# A nanobody against a Martelella DUF4189 protein

The starting design is a 120-residue nanobody that lies across the β-strands of its target, a DUF4189 domain-containing protein from Martelella, and reaches a neighbouring helix with CDR3.

Target sequence: MMKATLAALMMVLSASVASAADDWNALAIDDDTMTVGMAVDQPSKEAAEALAKSECLKEGAKGCGTVVSREGGCLALSRNASGSSLGYGMEDTIQETVAEALKQCADGGKYEGCTVHSNMCASN

Starting nanobody: QVQLQESGGGSVQAGGSLRLSCVASGSFSKINFMDWYRQAPGKQRELVAGISSGGTPEYGDFVKGRFTISRDNAKNTVYLQMDSLKPEDTAVYYCAAFGLLPTGGGRFYWGHGTQVTVSS

Modelled complex:
């Protein structure tokens, strides 16, 4: 019994479309000056981290060596009034993300007057 | 690119009032927060007030109650109404804004500052 060849018609490269999500977020922080750069909605971890670092350096910092990233979710930044503390959040919702940033900035009550100065979420 | 231009600084006697304005312009997809900072000679730069795009204000503990921040999103402009001014409020006041660019990159942008001088 001869079998019909199905191979060539199944060349649907639909798997290649699955890589289209642009939802990587990153922060780059200069620990000496507490300068921050952000990247949102990037196609890869590497792209997000590179862009965040580039933005941090454009603000005039020289190091920007602390780099964190995640796929999806939200970012937030908090600082106290004197600029002596910085906190960040990276959670699934904006509410959780803001809460984490404020908690990290306060550091168990060591720093007062922490307020949020940036927040955004991945759009994909 | 985001450019910030402050205006409204000047000299005033103690107890007086001033209104600062800052306009954001340039190429951006979103201006998230707009802030006022100040720096007196020999002191660290400190947050005076900030306001979200939704209009929620935040104040540094030491200036709360005397200053009011407000924002006009249609004009990309932030205002700082400063009442009951004291000599201790003498500083250069800087506008700062967190700008998100179409690339997905974001950072703080800073104005050049405007001098506020309060005489006793």
């Amino acid at each position: 019994m001869m079998k019909a060849t199905l191979a060539a018609l199944m060349m649907v490269l639909s798997a290649s479309v699955a890589s289209a999500a642009d939802d990587w977020n990153a922060l780059a922080i200069d620990d000496d000056t507490m300068t921050v750069g952000m990247a949102v909605d990037q196609p890869s971890k590497e792209a997000a981290e590179a862009l965040a670092k580039s933005e941090c350096l454009k603000e005039g910092a020289k190091g920007c060596g602390t780099v964190v990233s995640r796929e999806g979710g939200c970012l937030a930044l908090s600082r106290n009034a004197s600029g002596s503390s910085l906190g960040y959040g990276m959670e699934d919702t904006i509410q959780e993300t803001v809460a984490e940033a404020l908690k990290q900035c306060a550091d168990g009550g060591k720093y007062e007057g922490c307020t949020v100065h940036s927040n955004m979420c991945a759009s994909n | 690119q985001v450019q910030l231009q402050e205006s409204g600084g000047g000299s005033v006697q103690a107890g007086g009032s001033l209104r600062l304005s800052c306009v954001a312009s340039g190429s951006f997809s979103k201006i998230n927060f707009m802030d006022w900072y100040r720096q007196a000679p020999g002191k660290q730069r400190e947050l005076v007030a900030g306001i979200s795009s939704g209009g929620t204000p935040e104040y540094g503990d030491f200036v709360k109650g005397r200053f009011t921040i407000s924002r006009d999103n249609a004009k990309n402009t932030v205002y700082l109404q400063m009442d009951s001014l004291k000599p201790e409020d003498t500083a250069v006041y800087y506008c700062a804004a967190f700008g998100l660019l179409p690339t997905g990159g974001g950072r703080f942008y800073w104005g050049h500052g405007t001098q506020v001088t309060v005489s006793s």

Numbering runs sequentially along each chain and follows no antibody scheme. All structures and binding effects here come from computation, not experiment.

In CDR3, Gly104 and Gly106 make backbone hydrogen bonds with target Val40 and Met38, pairing with that strand. Binder Phe98 and Leu100 cover target Met38, Val40, Ser118 and Met120, while binder Arg107 forms a salt bridge with Glu55 on the target's helix. CDR1 and CDR2 meet the target strand from Thr115 to Met120, and framework Leu47 rests on target Ala81 and His117. Each candidate is made from the running best and compared with it.

## The CDR3 loop and neighbouring CDR1

The first candidate, G105S, is predicted to bind worse. Binder Gly105 only grazes target Met38, Ala39, Leu51 and Glu55, whereas serine packs against the helix at Leu51 and Glu55. The added contact does not explain the loss; perhaps the loop needs glycine's backbone freedom here.

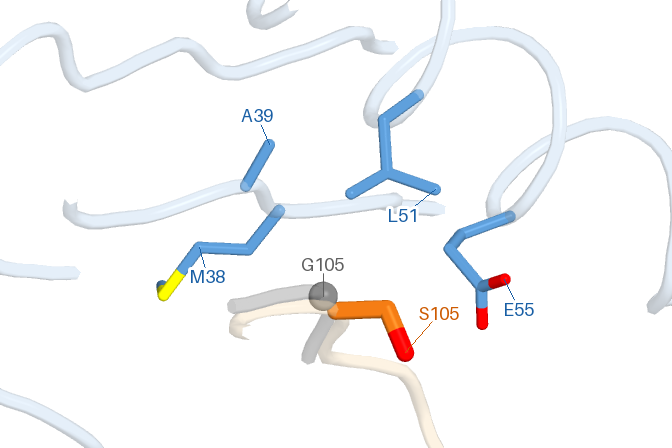
G105S, with the old side chain in gray, the new one in orange, and target Met38, Ala39, Leu51 and Glu55 in blue. In every panel, a dashed line is a polar contact in that particular model; some don't hold up in repeat predictions, and the text doesn't count them.

G106P is predicted to be strongly deleterious. Binder Gly106 pairs with the backbone of target Met38, and with proline there the complex cannot be modelled with confidence. Proline has no amide hydrogen and restricts the backbone, either of which could disrupt strand pairing.

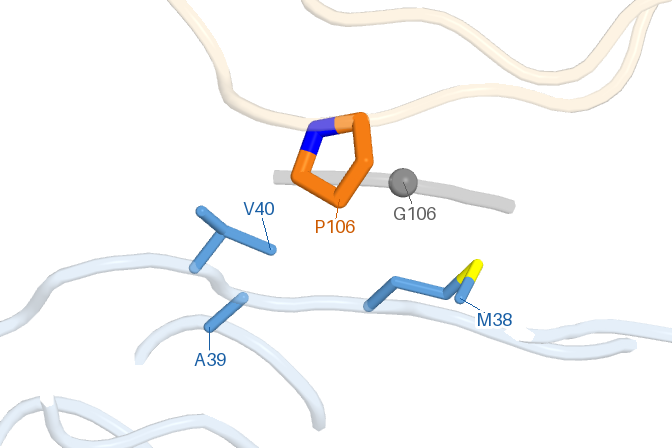
G106P beside target Met38, Ala39 and Val40.

In CDR1, F33L gives a poorer predicted binder. Binder Phe33 spans target Val116, His117 and Ser118, but leucine reaches only His117. Binder Leu47 also loses its backbone bond to target Ala81 and its packing on His117, so the cost may extend beyond the mutated site.

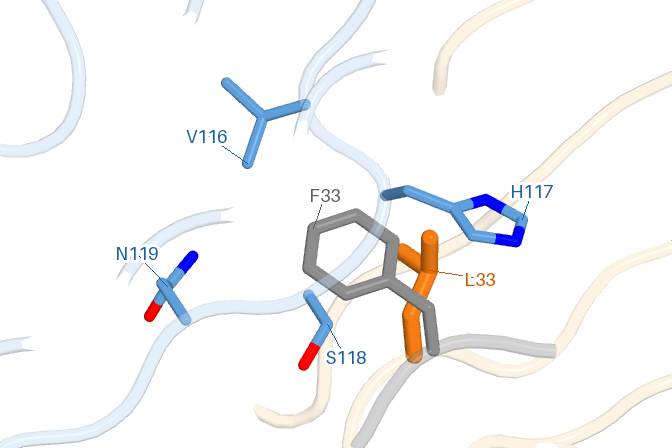
F33L beside target Val116, His117, Ser118 and Asn119.

With G104I, the nanobody is predicted to bind much worse. The glycine bonds to the backbone of target Val40, while the isoleucine variant has no reliable placement. A β-branched residue may not fit the shape this loop takes.

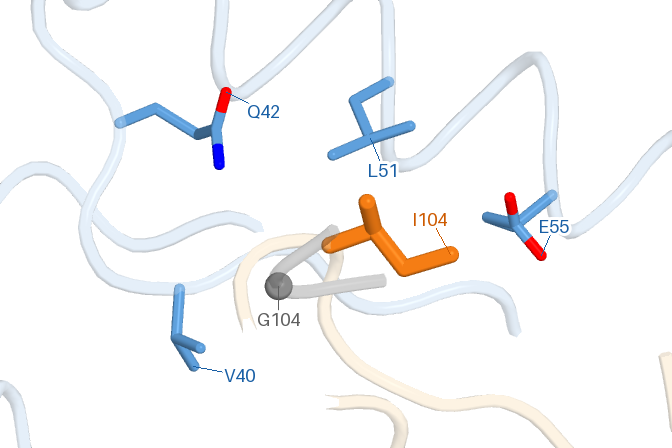
G104I with target Val40, Gln42, Leu51 and Glu55.

F108Q is predicted to be neutral. Binder Phe108 packs against target Arg79 and His117; glutamine merely brushes these and Glu59, and binder Leu47 slips off His117. The aromatic ring appears dispensable, and the starting design remains the running best.

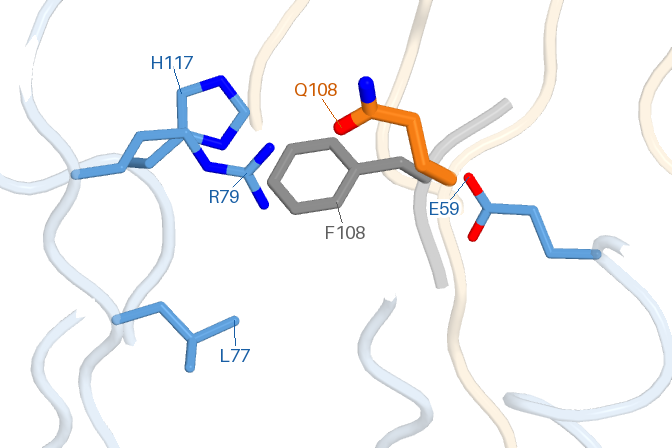
F108Q among target Glu59, Leu77, Arg79 and His117.

## CDR1 and CDR2 along the His117 strand

N32H is predicted to be deleterious. Binder Asn32 hydrogen-bonds to the backbone of target Asn119, and histidine trades this for packing on Met120, apparently too little compensation.

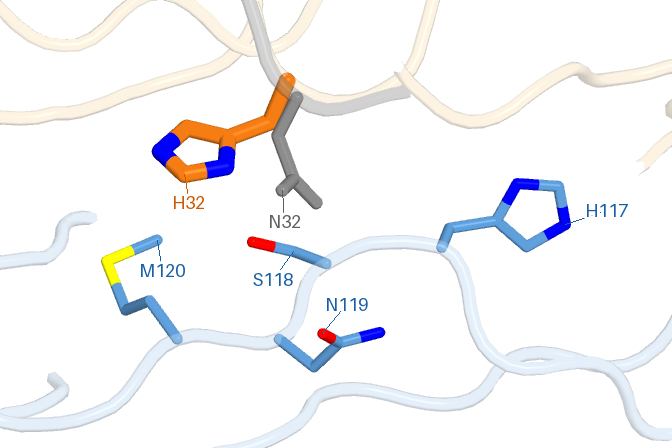
N32H beside target His117, Ser118, Asn119 and Met120.

At the same position, N32F is predicted to bind better and becomes the running best. It also gives up the bond to target Asn119, but the ring covers Met38 and Ser118 as well as Met120. Flexible, nonpolar methionines plausibly suit phenylalanine better than the smaller, more polar histidine.

The surroundings adjust too. Binder Tyr37 gains a hydrogen bond to target Arg79, and binder Glu58 bonds to and packs on target His117. Binder Phe33 leaves target Val116, while binder Asp35 and Leu47 lose their bonds to target His117 and Ala81, respectively.

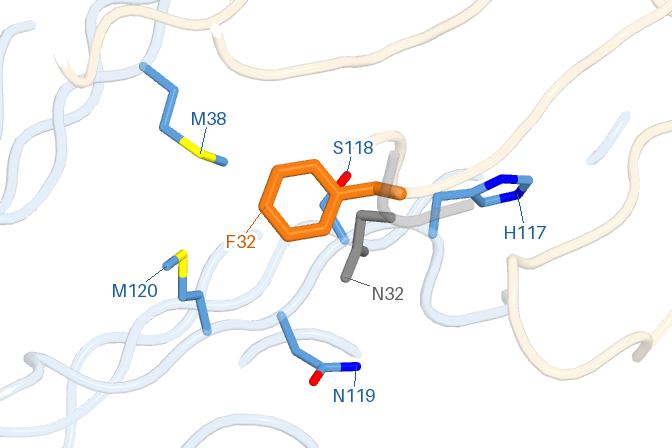
N32F with target Met38, His117, Ser118, Asn119 and Met120.

S52N, in CDR2, leaves predicted binding essentially unchanged and is not kept. Binder Ser52 has no persistent contact, and asparagine only skims target Val116 and His117. Binder Phe98 picks up target Val36 without evident benefit.

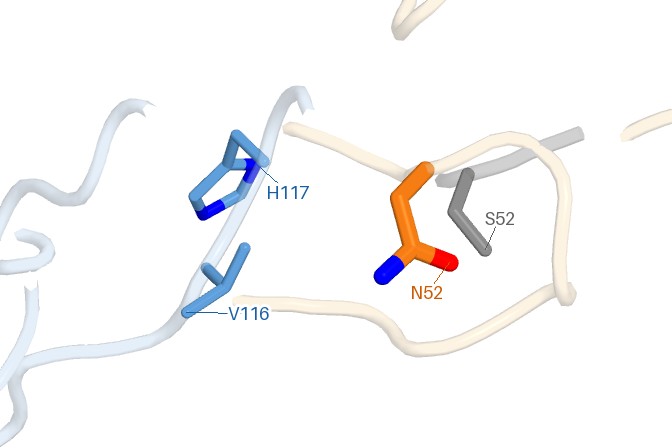
S52N near target Val116 and His117.

F33M is predicted to be beneficial and joins Phe32 in the running best. Old and new side chains both pack on target His117, so the local contact does not explain the gain. Methionine's flexibility may let its neighbours settle: binder Phe98 now reaches target His117, and the backbone of binder Phe108 bonds to target Glu59. Binder Glu58 releases target Thr115 and His117. In this design, binder Glu58 and Asp35 both form salt bridges with target Arg79, and Glu58 also packs on target Ala81 and bonds to its backbone.

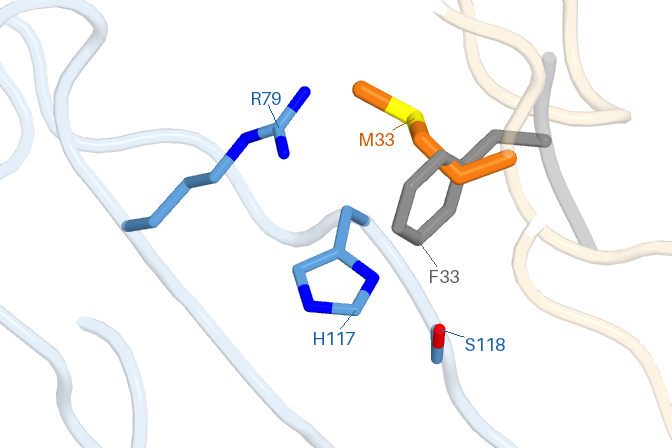
F33M beside target Arg79, His117 and Ser118.

## The Met38 strand and the Arg79 region

G104W makes a much poorer predicted binder. Tryptophan keeps glycine's backbone bond to target Val40 and adds packing there, yet binder Glu58 loses its hold on target Arg79 and Ala81. Together with the isoleucine result, this suggests that bulk at binder position 104 disturbs how the whole nanobody sits.

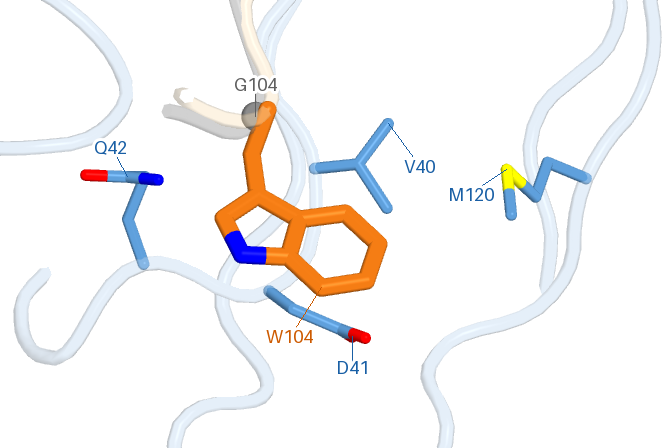
G104W with target Val40, Asp41, Gln42 and Met120.

The combination E58Q+G106R+R107Q is predicted to bind far worse, and no dependable complex emerges. It removes the charges that pair binder Glu58 with target Arg79 and binder Arg107 with target Glu55, and puts a large side chain where the binder pairs with target Met38. The three effects cannot be separated.

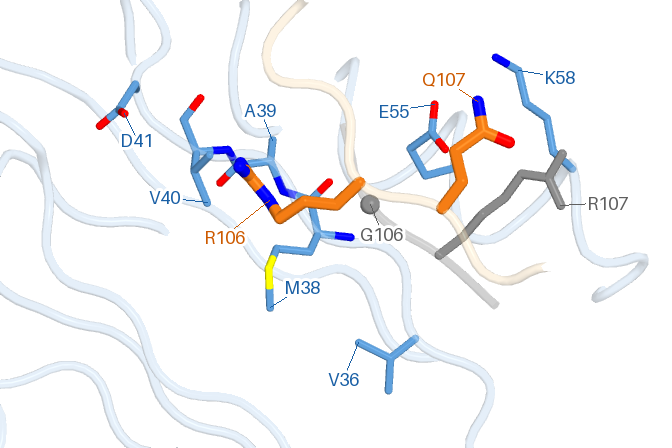
G106R and R107Q, with the variant laid onto the earlier design's pose, near target Val36, Met38, Ala39, Val40, Asp41, Glu55 and Lys58.

For D35Q, the predicted effect is strongly deleterious. Binder Asp35 loses its salt bridge with target Arg79, leaving a glutamine in only faint contact with target His117. Binder Glu58 also lets go of target Arg79 and Ala81. Binder Phe32 gains packing on target Asn119 and binder Met33 a backbone bond to His117, but these seem a poor exchange for the charge pairing.

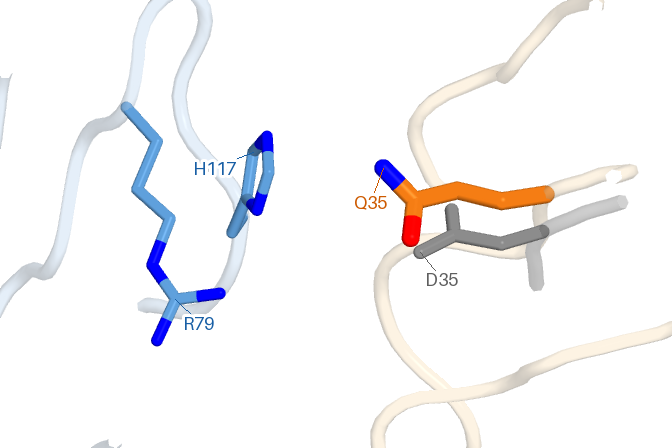
D35Q beside target Arg79 and His117.

F32M+M33L+L100F is a much poorer predicted binder. Binder Met32 lies on target Ser118 and Asn119, leaving the two methionines that Phe32 covers. Binder Leu33 still contacts target His117, and binder Phe100 keeps leucine's partners, target Met38, Val40 and Met120. Elsewhere, binder Glu58 regains target Thr115 and binder Phe98 loses target Leu77. Reduced cover of the methionines is a plausible cause, but no mutation is isolated.

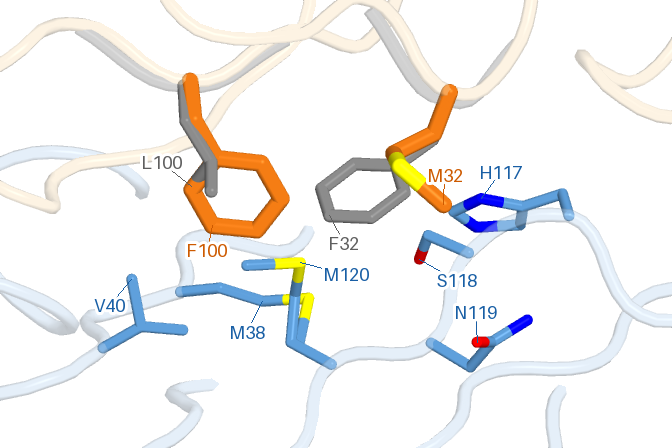
F32M and L100F with target Met38, Val40, His117, Ser118, Asn119 and Met120.

G106M is predicted to bind much worse. The backbone bond to target Met38 survives and the new side chain packs there, but binder Leu100 loses target Met38 and Val40, as though crowded out. Binder Glu58 swaps its bond to target Ala81 for one to Thr115. New contacts from binder Phe108 to target His117 and from binder Trp110 to target Glu59 do not appear to compensate.

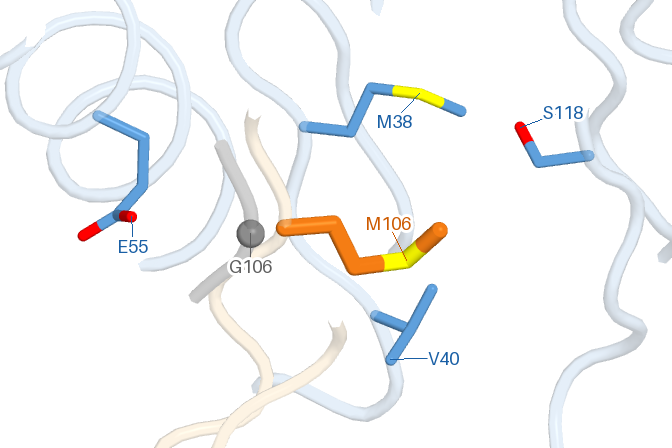
G106M with target Met38, Val40, Glu55 and Ser118.

In CDR2, E58V is predicted to be highly deleterious. Valine can neither pair with target Arg79 nor bond through its side chain to Ala81 as the glutamate does, and it sits only loosely against target Ala81 and Thr115. Binder Phe108 gains packing on target His117 but loses its backbone bond to Glu59.

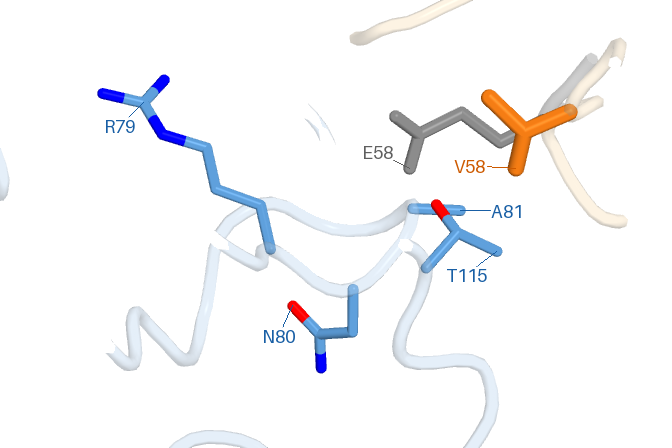
E58V near target Arg79, Asn80, Ala81 and Thr115.

E58Y is predicted to bind far worse. Tyrosine packs on target Thr115 in place of the glutamate's contacts with Arg79 and Ala81. Binder Asp35 loses its own bridge to that arginine, binder Leu100 leaves target Met38, and binder Phe108 loses target Glu59. Since a small and a large uncharged residue both fare badly, the carboxylate probably matters.

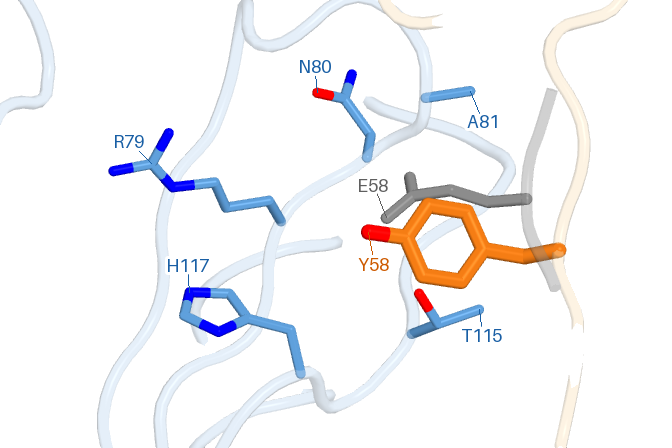
E58Y near target Arg79, Asn80, Ala81, Thr115 and His117.

G106L yields a far poorer predicted binder. Leucine retains the backbone bond to target Met38 and packs against it, but the nanobody shifts. Binder Asp35 and Glu58 both part from target Arg79, and binder Phe98 leaves target His117. As with the other replacements here, the likely problem is that the loop cannot take a side chain and keep its fit.

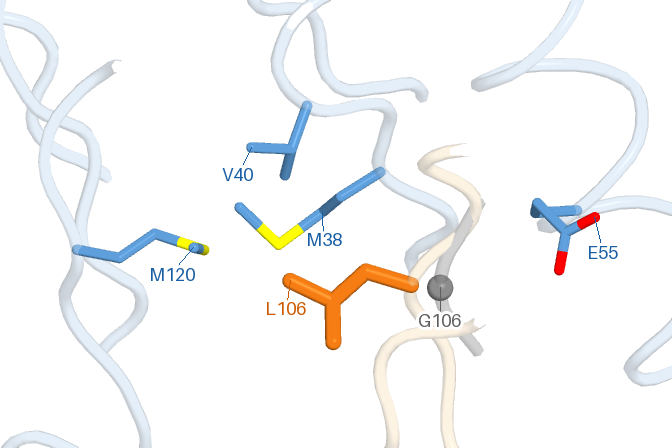
G106L with target Met38, Val40, Glu55 and Met120.

## The rim of the interface

S29R+S52N+F108R is predicted to bind better and becomes the running best. Neither binder serine has a stable contact, whereas Arg29 forms a salt bridge with target Asp41 and Asn52 bonds to the backbone of target Val116. Binder Arg108 replaces a backbone bond to target Glu59 with packing and a salt bridge, though it lies near the like-charged target Arg79. Binder Glu58 exchanges its bond to target Ala81 for one to Thr115, and binder Phe98 trades target Leu77 for Val36.

S52N alone is predicted to be neutral in an earlier background, which makes the new charge pairs a tempting explanation, but the credit belongs to the combination.

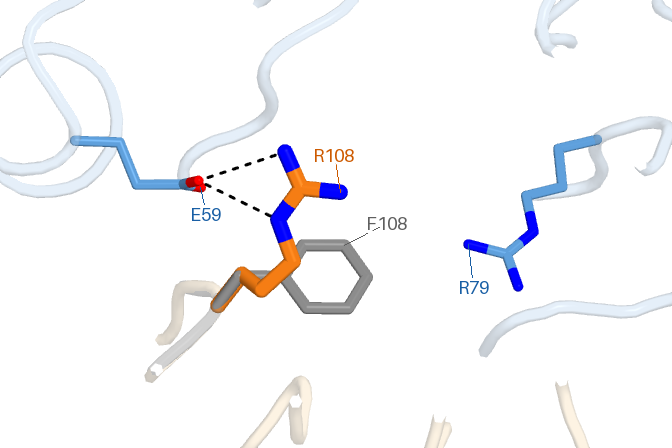
F108R beside target Glu59 and Arg79.

## The assembled interface

The best design overall carries S29R+N32F+F33M+S52N+F108R. It is predicted to bind far better than the start, and its interface is modelled with confidence.

Final nanobody: QVQLQESGGGSVQAGGSLRLSCVASGSFRKIFMMDWYRQAPGKQRELVAGINSGGTPEYGDFVKGRFTISRDNAKNTVYLQMDSLKPEDTAVYYCAAFGLLPTGGGRRYWGHGTQVTVSS

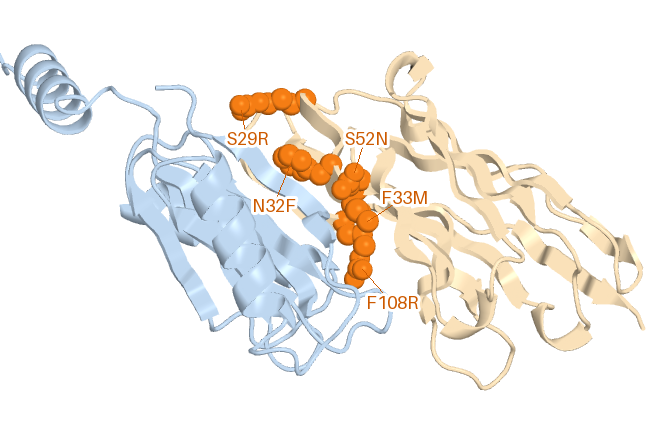
The whole final complex, with the target in pale blue, the binder in pale orange, and side chains that differ from the start as orange spheres.

The predictions favor a binder that pairs its backbone with target Met38 and Val40 through glycines at 104 and 106, with glycine at 105 as well. The neighbouring target surface of Val36, Met38, Val40 and Met120 suits nonpolar cover from binder Phe32, Phe98 and Leu100, while flexible binder Met33 lies against target His117.

Around this core, the predictions favor complementary charge. Target Arg79 wants acidic side chains at binder positions 35 and 58. Arginines at 29, 107 and 108 meet target Asp41, Glu55 and Glu59, and binder Asn52 bonds to the target backbone, although their individual worth is less certain. The changes to avoid are proline or bulk in the CDR3 glycine stretch, histidine at 32, and loss of either acid facing Arg79. In these models, extra local packing does not pay when it unsettles the rest of the interface.